# Mutating a nanobody against a Gfa-like protein

The target is a Gfa-like protein from Gammaproteobacteria.

Target sequence: MPTTIKGRCLCGSVEFELEDRFENFYFCYCEQCRKVTGSSHASNAITDKHNLTWLKGDDLVVRFDHPEGSFSKVFCSRCGSGLPHESQNGTDLVVPVGSLDSAPSLSPTAQIFSAEKTKWFNEGISAPEYKGFKTIK

Starting nanobody, numbered sequentially like the target: DVQLVESGGGVVQPGGSLRLSCVASGYTFSEHPMGWYRQAPGKEREKVAHINLAGKTFYADSAKGRFTISRDESKNTVYLQMNSLRPEDTAAYYCRAGGGGYFNDYWGQGTLVTVSS

Predicted structure:
């Protein structure tokens, strides 16, 4: 039986859970994913649309559908954190893996739109690593 | 001009086996996750099997242990081996390429499987 994974937004006002039964896990480097995350890429795992239970704050969840494309974003209205969304074709649930409190068992299965990968991403992964600078308690 | 063509359906007795094939043309086969779905009369279409871009396979509970999805990149073909068939497996079976919000969805025309004595 699949393990239950919990997730939440940064501020804690929205909480959800799902079963750990993802079938795809992508790093997507497309421009839309970079703009929506403010990062080099999006890290999204894909499951079926029925694999989502809102535990708290679903009335705070806002959906944006790009008017000229098939791009969608769901987020907490209080803190802006990305949250799971049903794909526009209505069959899939797209889950920002960073919103999960524990890692899915599925490893990333592909890097997609890799031709749109920024130069600074490659430079960044070559930069020196530090264990930490700040303790958050 | 993307096309998916299923074949291999037919009438088979309970306990029998069938191998479905889905031949893809008009796109780069290896760049899409692939799946098999089925729809019995009066029922919603349901996922039966999926193979992701890393080659990992997934099955619906109803198919697990009896069905095997595989792909042959040299022939642009995805297969569904169906063993120990039951009357409840009777349906039209559809090949799907893509999906997940990141790929265009492509569907085949379907091939009919009937399991009856």
């Amino acid at each position: 039986m699949p393990t239950t994974i919990k997730g939440r937004c940064l501020c804690g006002s929205v909480e959800f859970e799902l079963e750990d039964r993802f079938e795809n896990f992508y790093f997507c480097y497309c421009e839309q994913c970079r703009k929506v995350t403010g990062s080099s890429h999006a890290s999204n795992a894909i499951t079926d649309k029925h694999n989502l239970t809102w535990l708290k704050g679903d009335d705070l969840v806002v959906r944006f559908d790009h008017p000229e494309g098939s791009f969608s974003k769901v987020f907490c209205s209080r803190c802006g954190s990305g949250l799971p969304h049903e794909s526009q074709n209505g069959t899939d649930l797209v889950v920002p893996v960073g919103s999960l409190d524990s890692a899915p068992s599925l490893s990333p299965t592909a890097q997609i739109f890799s031709a749109e990968k920024t130069k600074w991403f490659n430079e960044g992964i070559s930069a020196p690593e530090y264990k930490g600078f700040k303790t958050i308690k | 001009d993307v096309q998916l063509v299923e074949s291999g359906g037919g009438v088979v007795q309970p306990g029998g086996s069938l191998r479905l094939s889905c031949v893809a043309s008009g796109y780069t086969f290896s760049e899409h996750p692939m799946g098999w779905y089925r729809q019995a009369p009066g029922k919603e279409r349901e996922k039966v099997a999926h193979i992701n871009l890393a080659g990992k396979t997934f099955y619906a509970d109803s198919a697990k242990g009896r069905f095997t999805i595989s792909r042959d990149e040299s022939k642009n073909t995805v297969y569904l081996q169906m063993n120990s068939l039951r009357p409840e497996d009777t349906a039209a079976y559809y090949c799907r390429a893509g999906g997940g919000g990141y790929f265009n969805d492509y569907w085949g025309q379907g091939t009919l499987v009937t399991v009856s004595s």

Every structure and binding effect here is a computed prediction, and none has been measured.

1. How does F58I alter the way the binder recognises the target? Predicted recognition worsens. In the starting design, Phe58 of the binder's CDR2 loop rests against the target's Glu23. With isoleucine there, the complex has no reliable pose. Branching close to the backbone may suit this spot poorly, but there are no trustworthy new contacts to check that against.

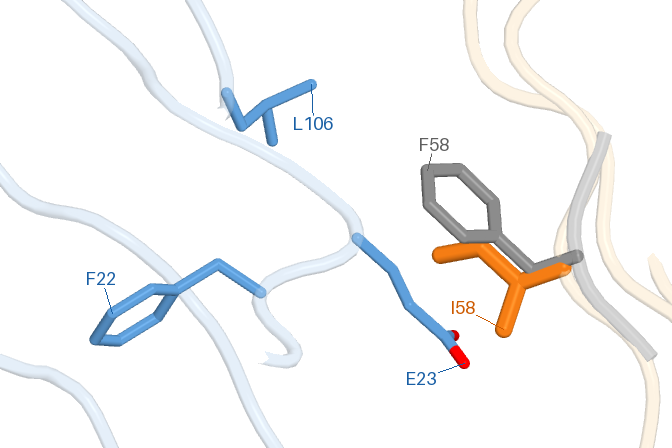
F58I laid onto the earlier design's pose, with the old side chain gray, the new one orange, and target residues Phe22, Glu23 and Leu106 blue. The close-ups each come from a single predicted structure, whose polar contacts are dashed; the discussion ignores those that don't recur across predictions.

2. Imagine a binder that differs from the running best, still the starting design, only by F58L/R96A. How would its affinity compare? Predicted affinity is lower, and the pose is again uncertain. Besides changing the side chain against Glu23, this design removes Arg96 in CDR3, which hydrogen bonds to the target's Thr91 and forms a salt bridge with Asp92. Alanine can do neither, though the design cannot separate the two mutations.

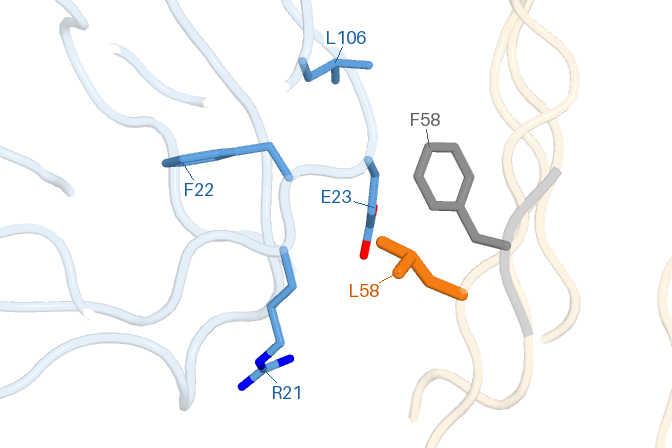
F58L beside target residues Arg21, Phe22, Glu23 and Leu106.

3. If we swap in H32Y/F103G, does the binder hold onto the target any differently? Yes, it is predicted to hold on better, and both mutations are carried forward. Position 32 in CDR1 makes no lasting contact as either residue. In CDR3, Phe103 leans on the target's Tyr26, whereas Gly103 only grazes Ser70. The binder's Lys47 gains contact with Glu23, but Arg96 loses its bond to Thr91 and Asp105 sits near the like-charged Asp92. These contacts do not readily explain the gain.

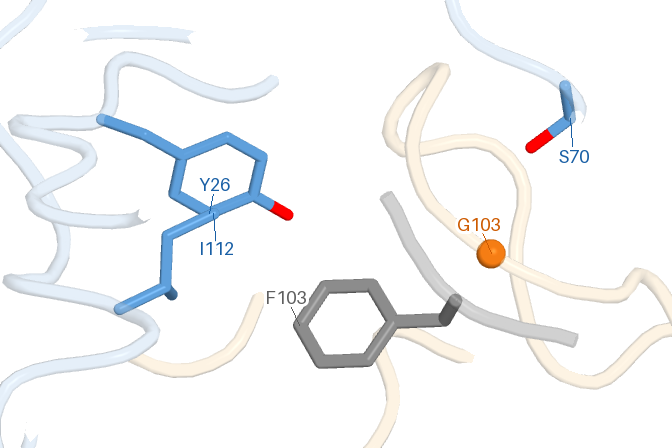
F103G with target residues Tyr26, Ser70 and Ile112.

4. Would F58H/R96N outcompete the running best for the target? No, it would plausibly lose by a wide margin in the prediction, which finds no dependable pose. Histidine replaces the ring against the target's Glu23, and neutral asparagine cannot reproduce the salt bridge from Arg96 to Asp92. Both designs lacking that arginine fare worse, but both also change position 58.

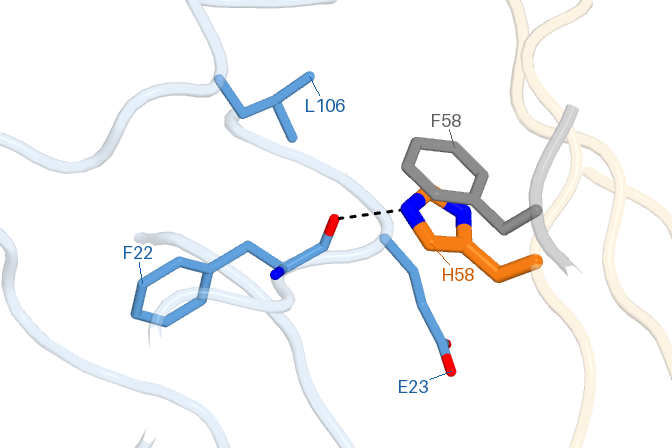
F58H near target residues Phe22, Glu23 and Leu106.

5. Would G99W disrupt binding to the target? No, predicted binding looks undisturbed, and the running best stays. Gly99 in CDR3 only brushes the target's Asn24, Ile46 and Asp92. Tryptophan lies against Tyr26 and Ile112 and makes a backbone hydrogen bond to Tyr26, while the binder's Tyr37 reaches Thr91. Meanwhile, CDR2 residues Asn52 and Ala54 lose contact with Thr109, and Leu53 with Ala110. Gains in one loop may cancel losses in the other.

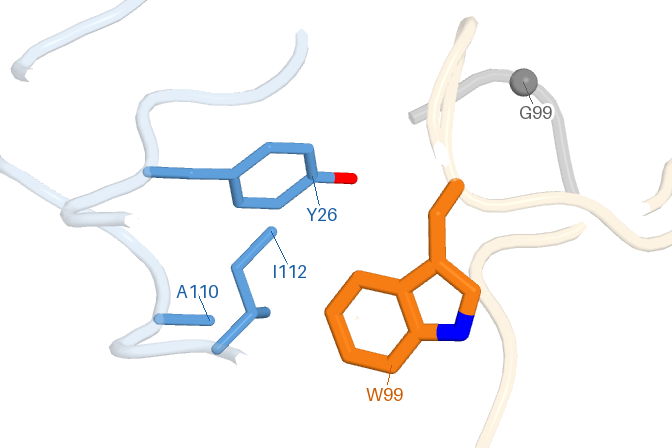
G99W with target residues Tyr26, Ala110 and Ile112, the old binder laid onto the new pose.

6. Would K56Q bind the target less well than the running best? No, it is expected to bind better, so Gln56 is kept. Lys56 in CDR2 just skims the target's Leu106, and glutamine skims both Leu106 and Thr109. A neutral side chain may be easier to accommodate beside a hydrophobic leucine, although such faint contacts explain little.

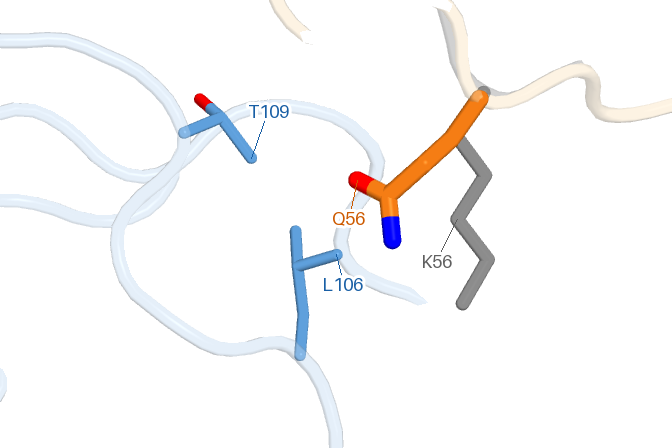
K56Q next to target residues Leu106 and Thr109.

7. How does A54L/G99W change the binder's recognition of the target? Modelled recognition improves, and both mutations join the running best. Trp99 again meets the target's Tyr26 and Ile112, with its backbone bond to Tyr26. The binder's Asn52 and Leu53 again lose their hold on Thr109 and Ala110, but this time position 54 stays against Thr109. Perhaps leucine spans a gap that alanine cannot, though Gln56 is also new since design 5.

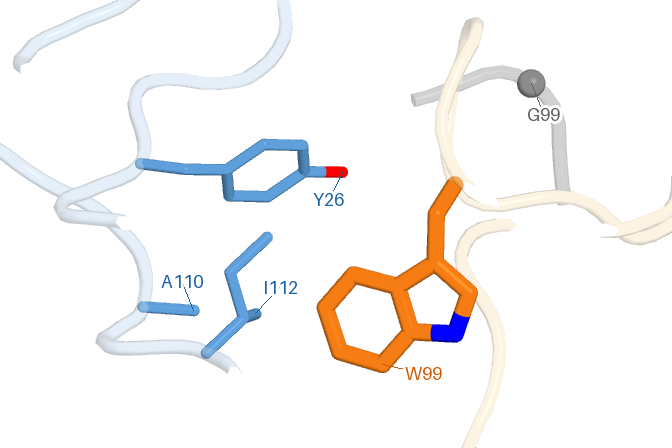
G99W among target residues Tyr26, Ala110 and Ile112, with the old binder laid onto the new pose.

8. Suppose the running best differs only by H50Q/F58H. How would its affinity compare? Predicted affinity is roughly unchanged, so neither mutation is kept. Both CDR2 positions still touch the target's Glu23, though Gln50 lacks the hydrogen bond that the binder's His50 makes to Asn24. That bond may matter little. His58 is tolerated here, which casts more suspicion on the loss of Arg96 in design 4.

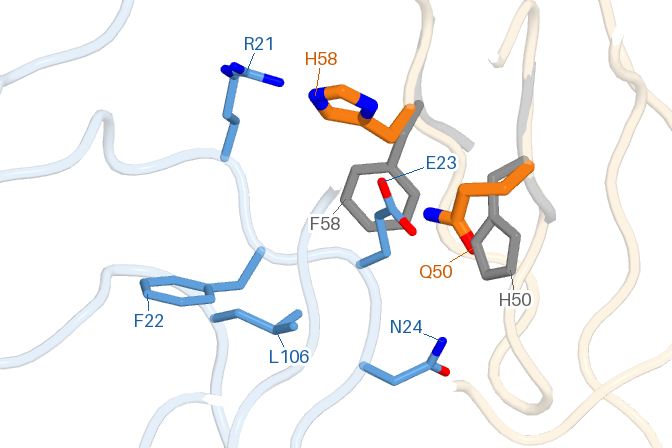
H50Q/F58H with target residues Arg21, Phe22, Glu23, Asn24 and Leu106.

9. Does swapping in H50K/Y102T change the binder's grip? Yes, it is predicted to lose hold. Lys50 trades the bond to the target's Asn24 for salt bridges with Glu23 and Asp92. Tyr102 in CDR3 nestles among Tyr26, Cys28, Ile46 and Ile112 and hydrogen bonds to Asn44, while the smaller threonine keeps only Cys28. The binder's Asn52 and Trp99 also lose hydrogen bonds, although Gly100 gains one to Tyr26 and Trp107 reaches Thr91. The new contacts apparently fall short, and either mutation could be responsible.

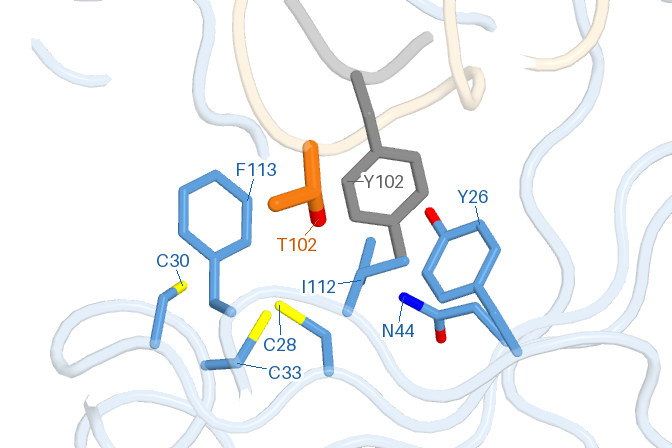
Y102T with target residues Tyr26, Cys28, Cys30, Cys33, Asn44, Ile112 and Phe113.

10. Would L54M/D105R outcompete the running best? No, it is predicted to lose heavily. Methionine touches the target's Thr109 just as leucine does. In CDR3, Asp105 hydrogen bonds to Asn89 but lies near the negative Asp92. Arginine removes that repulsion, rests on Asn89 and bonds to Thr91. These seemingly favorable contacts leave the drop unexplained, and neither mutation can be singled out.

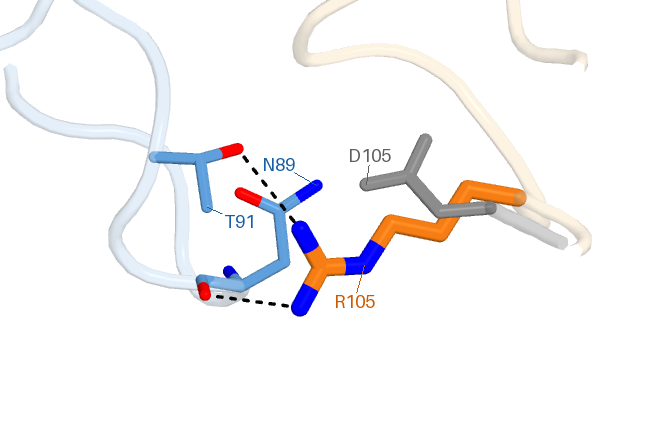
D105R beside target residues Asn89 and Thr91.

11. Would L54K disrupt binding? No, computed binding looks much the same, and Leu54 stays. Lysine keeps the contact with the target's Thr109. Its long hydrocarbon stem can probably stand in for leucine while the charged tip stays in water.

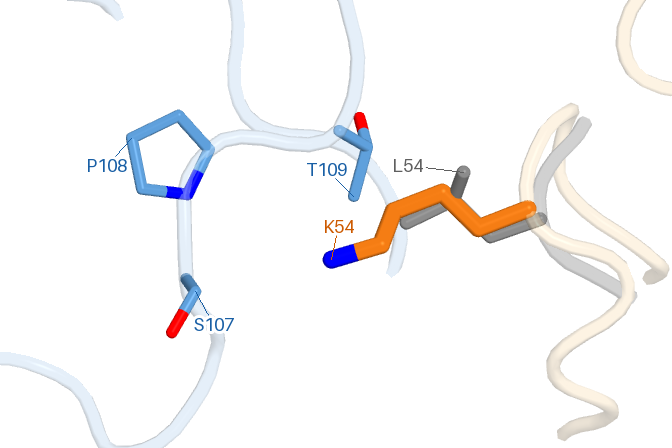
L54K near target residues Ser107, Pro108 and Thr109.

12. Would Q56Y bind less well than the running best? Yes, less well, by prediction. Gln56 only brushes the target's Leu106 and Thr109, whereas tyrosine settles against Leu106 and the binder's Phe58 gains contact with Phe22. The added contact does not account for the loss. With glutamine ahead of both lysine and tyrosine, this position may prefer a modest, neutral side chain.

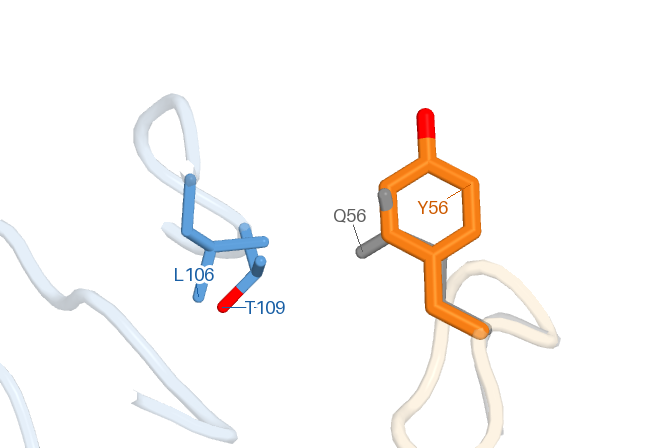
Q56Y alongside target residues Leu106 and Thr109.

13. How does N52D alter recognition of the target? Predicted recognition worsens sharply, and no reliable pose remains. Asn52 in CDR2 hydrogen bonds to the backbone of the target's Glu23. Aspartate has nearly the same shape, but it lacks the amide's hydrogen bond donor and brings a negative charge toward a glutamate. Either effect could explain the damage.

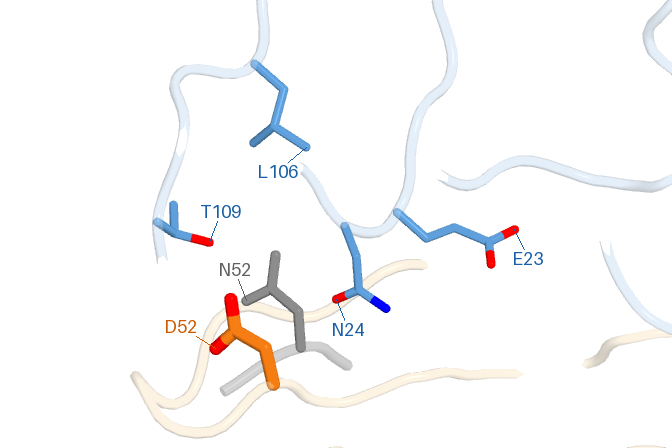
N52D with target residues Glu23, Asn24, Leu106 and Thr109.

14. Picture the running best with only F58L added. How would its affinity compare? Predicted affinity is higher, and Leu58 is carried forward. Phenylalanine touches the target's Glu23, while leucine touches both Glu23 and Arg21, perhaps fitting better along their hydrocarbon stems. The binder's His50 loses its bond to Asn24, which again seems dispensable. The result points to R96A as the problem in design 2, although the surrounding sequence has changed since then.

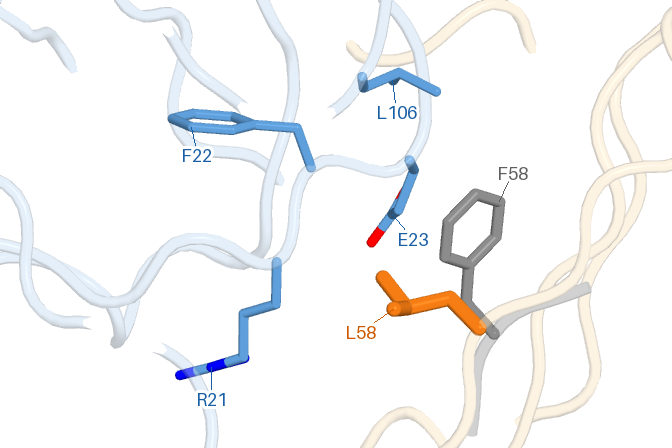
F58L with target residues Arg21, Phe22, Glu23 and Leu106.

15. If we swap in L54F, does the binder hold on any differently? Yes, its predicted hold is far weaker. Phenylalanine still meets the target's Thr109, and the binder's Trp99 even gains contact with Ala110, so the contacts offer no clear cause. A rigid ring may fit badly where the more flexible leucine and lysine are both accepted.

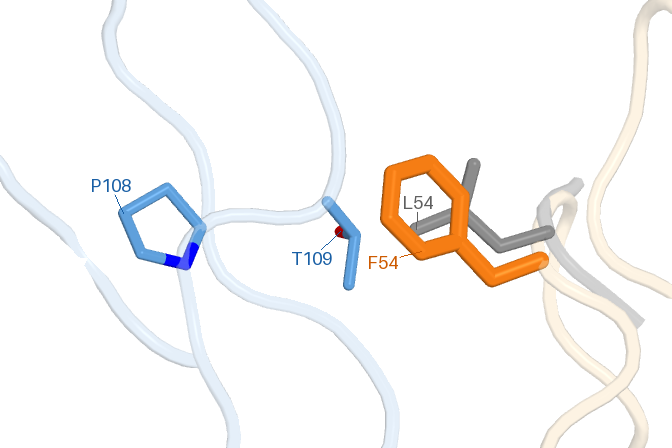
L54F next to target residues Pro108 and Thr109.

16. Would W99G outcompete the running best? No, the prediction suggests it would lose. Glycine merely grazes the target's Asn24 and Tyr26, giving up tryptophan's contact with Ile112, its close fit against Tyr26 and its backbone bond there. The binder's Gly101 also loses a backbone bond to Asp92. This reversal isolates Trp99, which helps in this sequence despite being neutral in design 5, possibly by steadying CDR3 as well as covering hydrophobic surface.

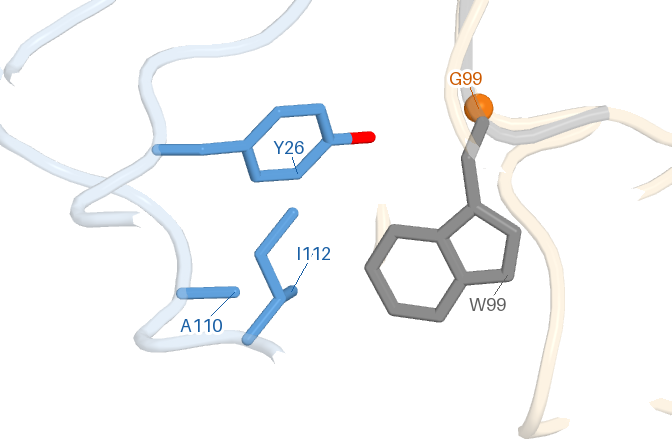
W99G with target residues Tyr26, Ala110 and Ile112.

17. Would Y102E disrupt binding to the target? No, predicted binding is about the same, and Tyr102 stays. Glutamate abandons tyrosine's contacts with the target's Tyr26, Cys28, Asn44, Ile46 and Ile112. It lies instead against Ser70, Ser87 and Gln88, bonding to the backbone of Gln88, while the binder's Pro33 loses touch with Asn24. This polar site may compensate, so even a well-connected tyrosine can be replaceable.

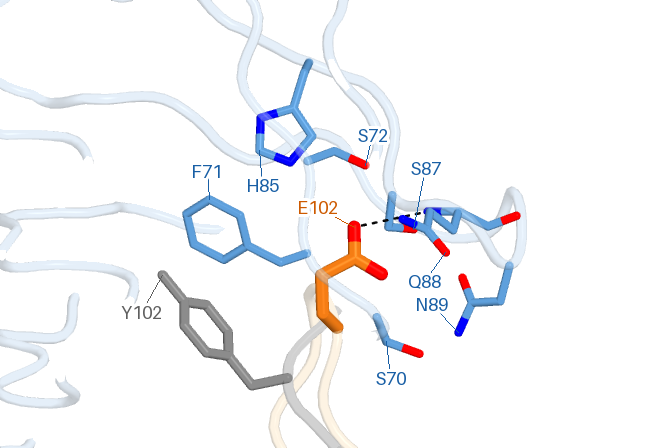
Y102E with target residues Ser70, Phe71, Ser72, His85, Ser87, Gln88 and Asn89.

The best overall is design 14, carrying H32Y/A54L/K56Q/F58L/G99W/F103G. It is predicted to bind far better than the starting nanobody, with a confidently modelled interface.

Final sequence: DVQLVESGGGVVQPGGSLRLSCVASGYTFSEYPMGWYRQAPGKEREKVAHINLLGQTLYADSAKGRFTISRDESKNTVYLQMNSLRPEDTAAYYCRAGWGGYGNDYWGQGTLVTVSS

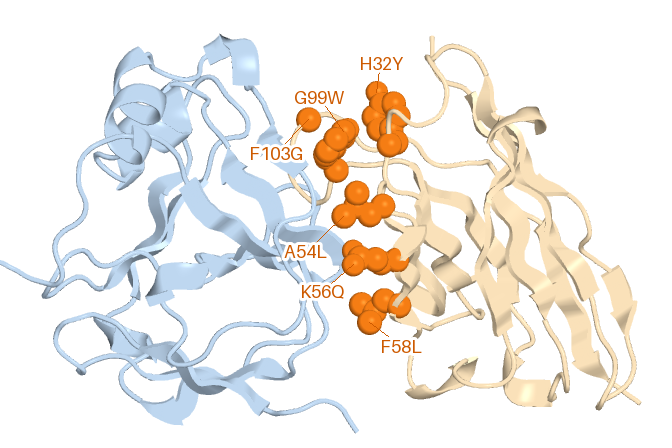
The whole final complex, with the target pale blue, the binder pale orange, and side chains that differ from the start as orange spheres.

So what does this target want? Around its Glu23, the predictions favor a neutral hydrogen bond donor at binder position 52, as asparagine provides, and leucine at 58, which also reaches Arg21. Near its Thr109 and Leu106, they favor leucine or lysine at 54 and glutamine at 56. Framework residues add salt bridges in the best design, from Lys47 to the target's Glu23 and from Glu44 to its Lys49, though neither is tested.

In CDR3, the predictions favor a large aromatic, Trp99, against the target's Tyr26 and Ile112, together with Leu54 in CDR2. They also support keeping positive Arg96 opposite Asp92, although it is never mutated alone. Position 102 accepts either tyrosine in the largely hydrophobic patch or glutamate on a polar surface nearby.

The predictions argue against aspartate at 52, phenylalanine at 54, tyrosine at 56, isoleucine at 58, and the pairs H50K/Y102T and L54M/D105R. Several of these add contacts and still fare worse, so an extra contact alone is a poor reason to keep a mutation.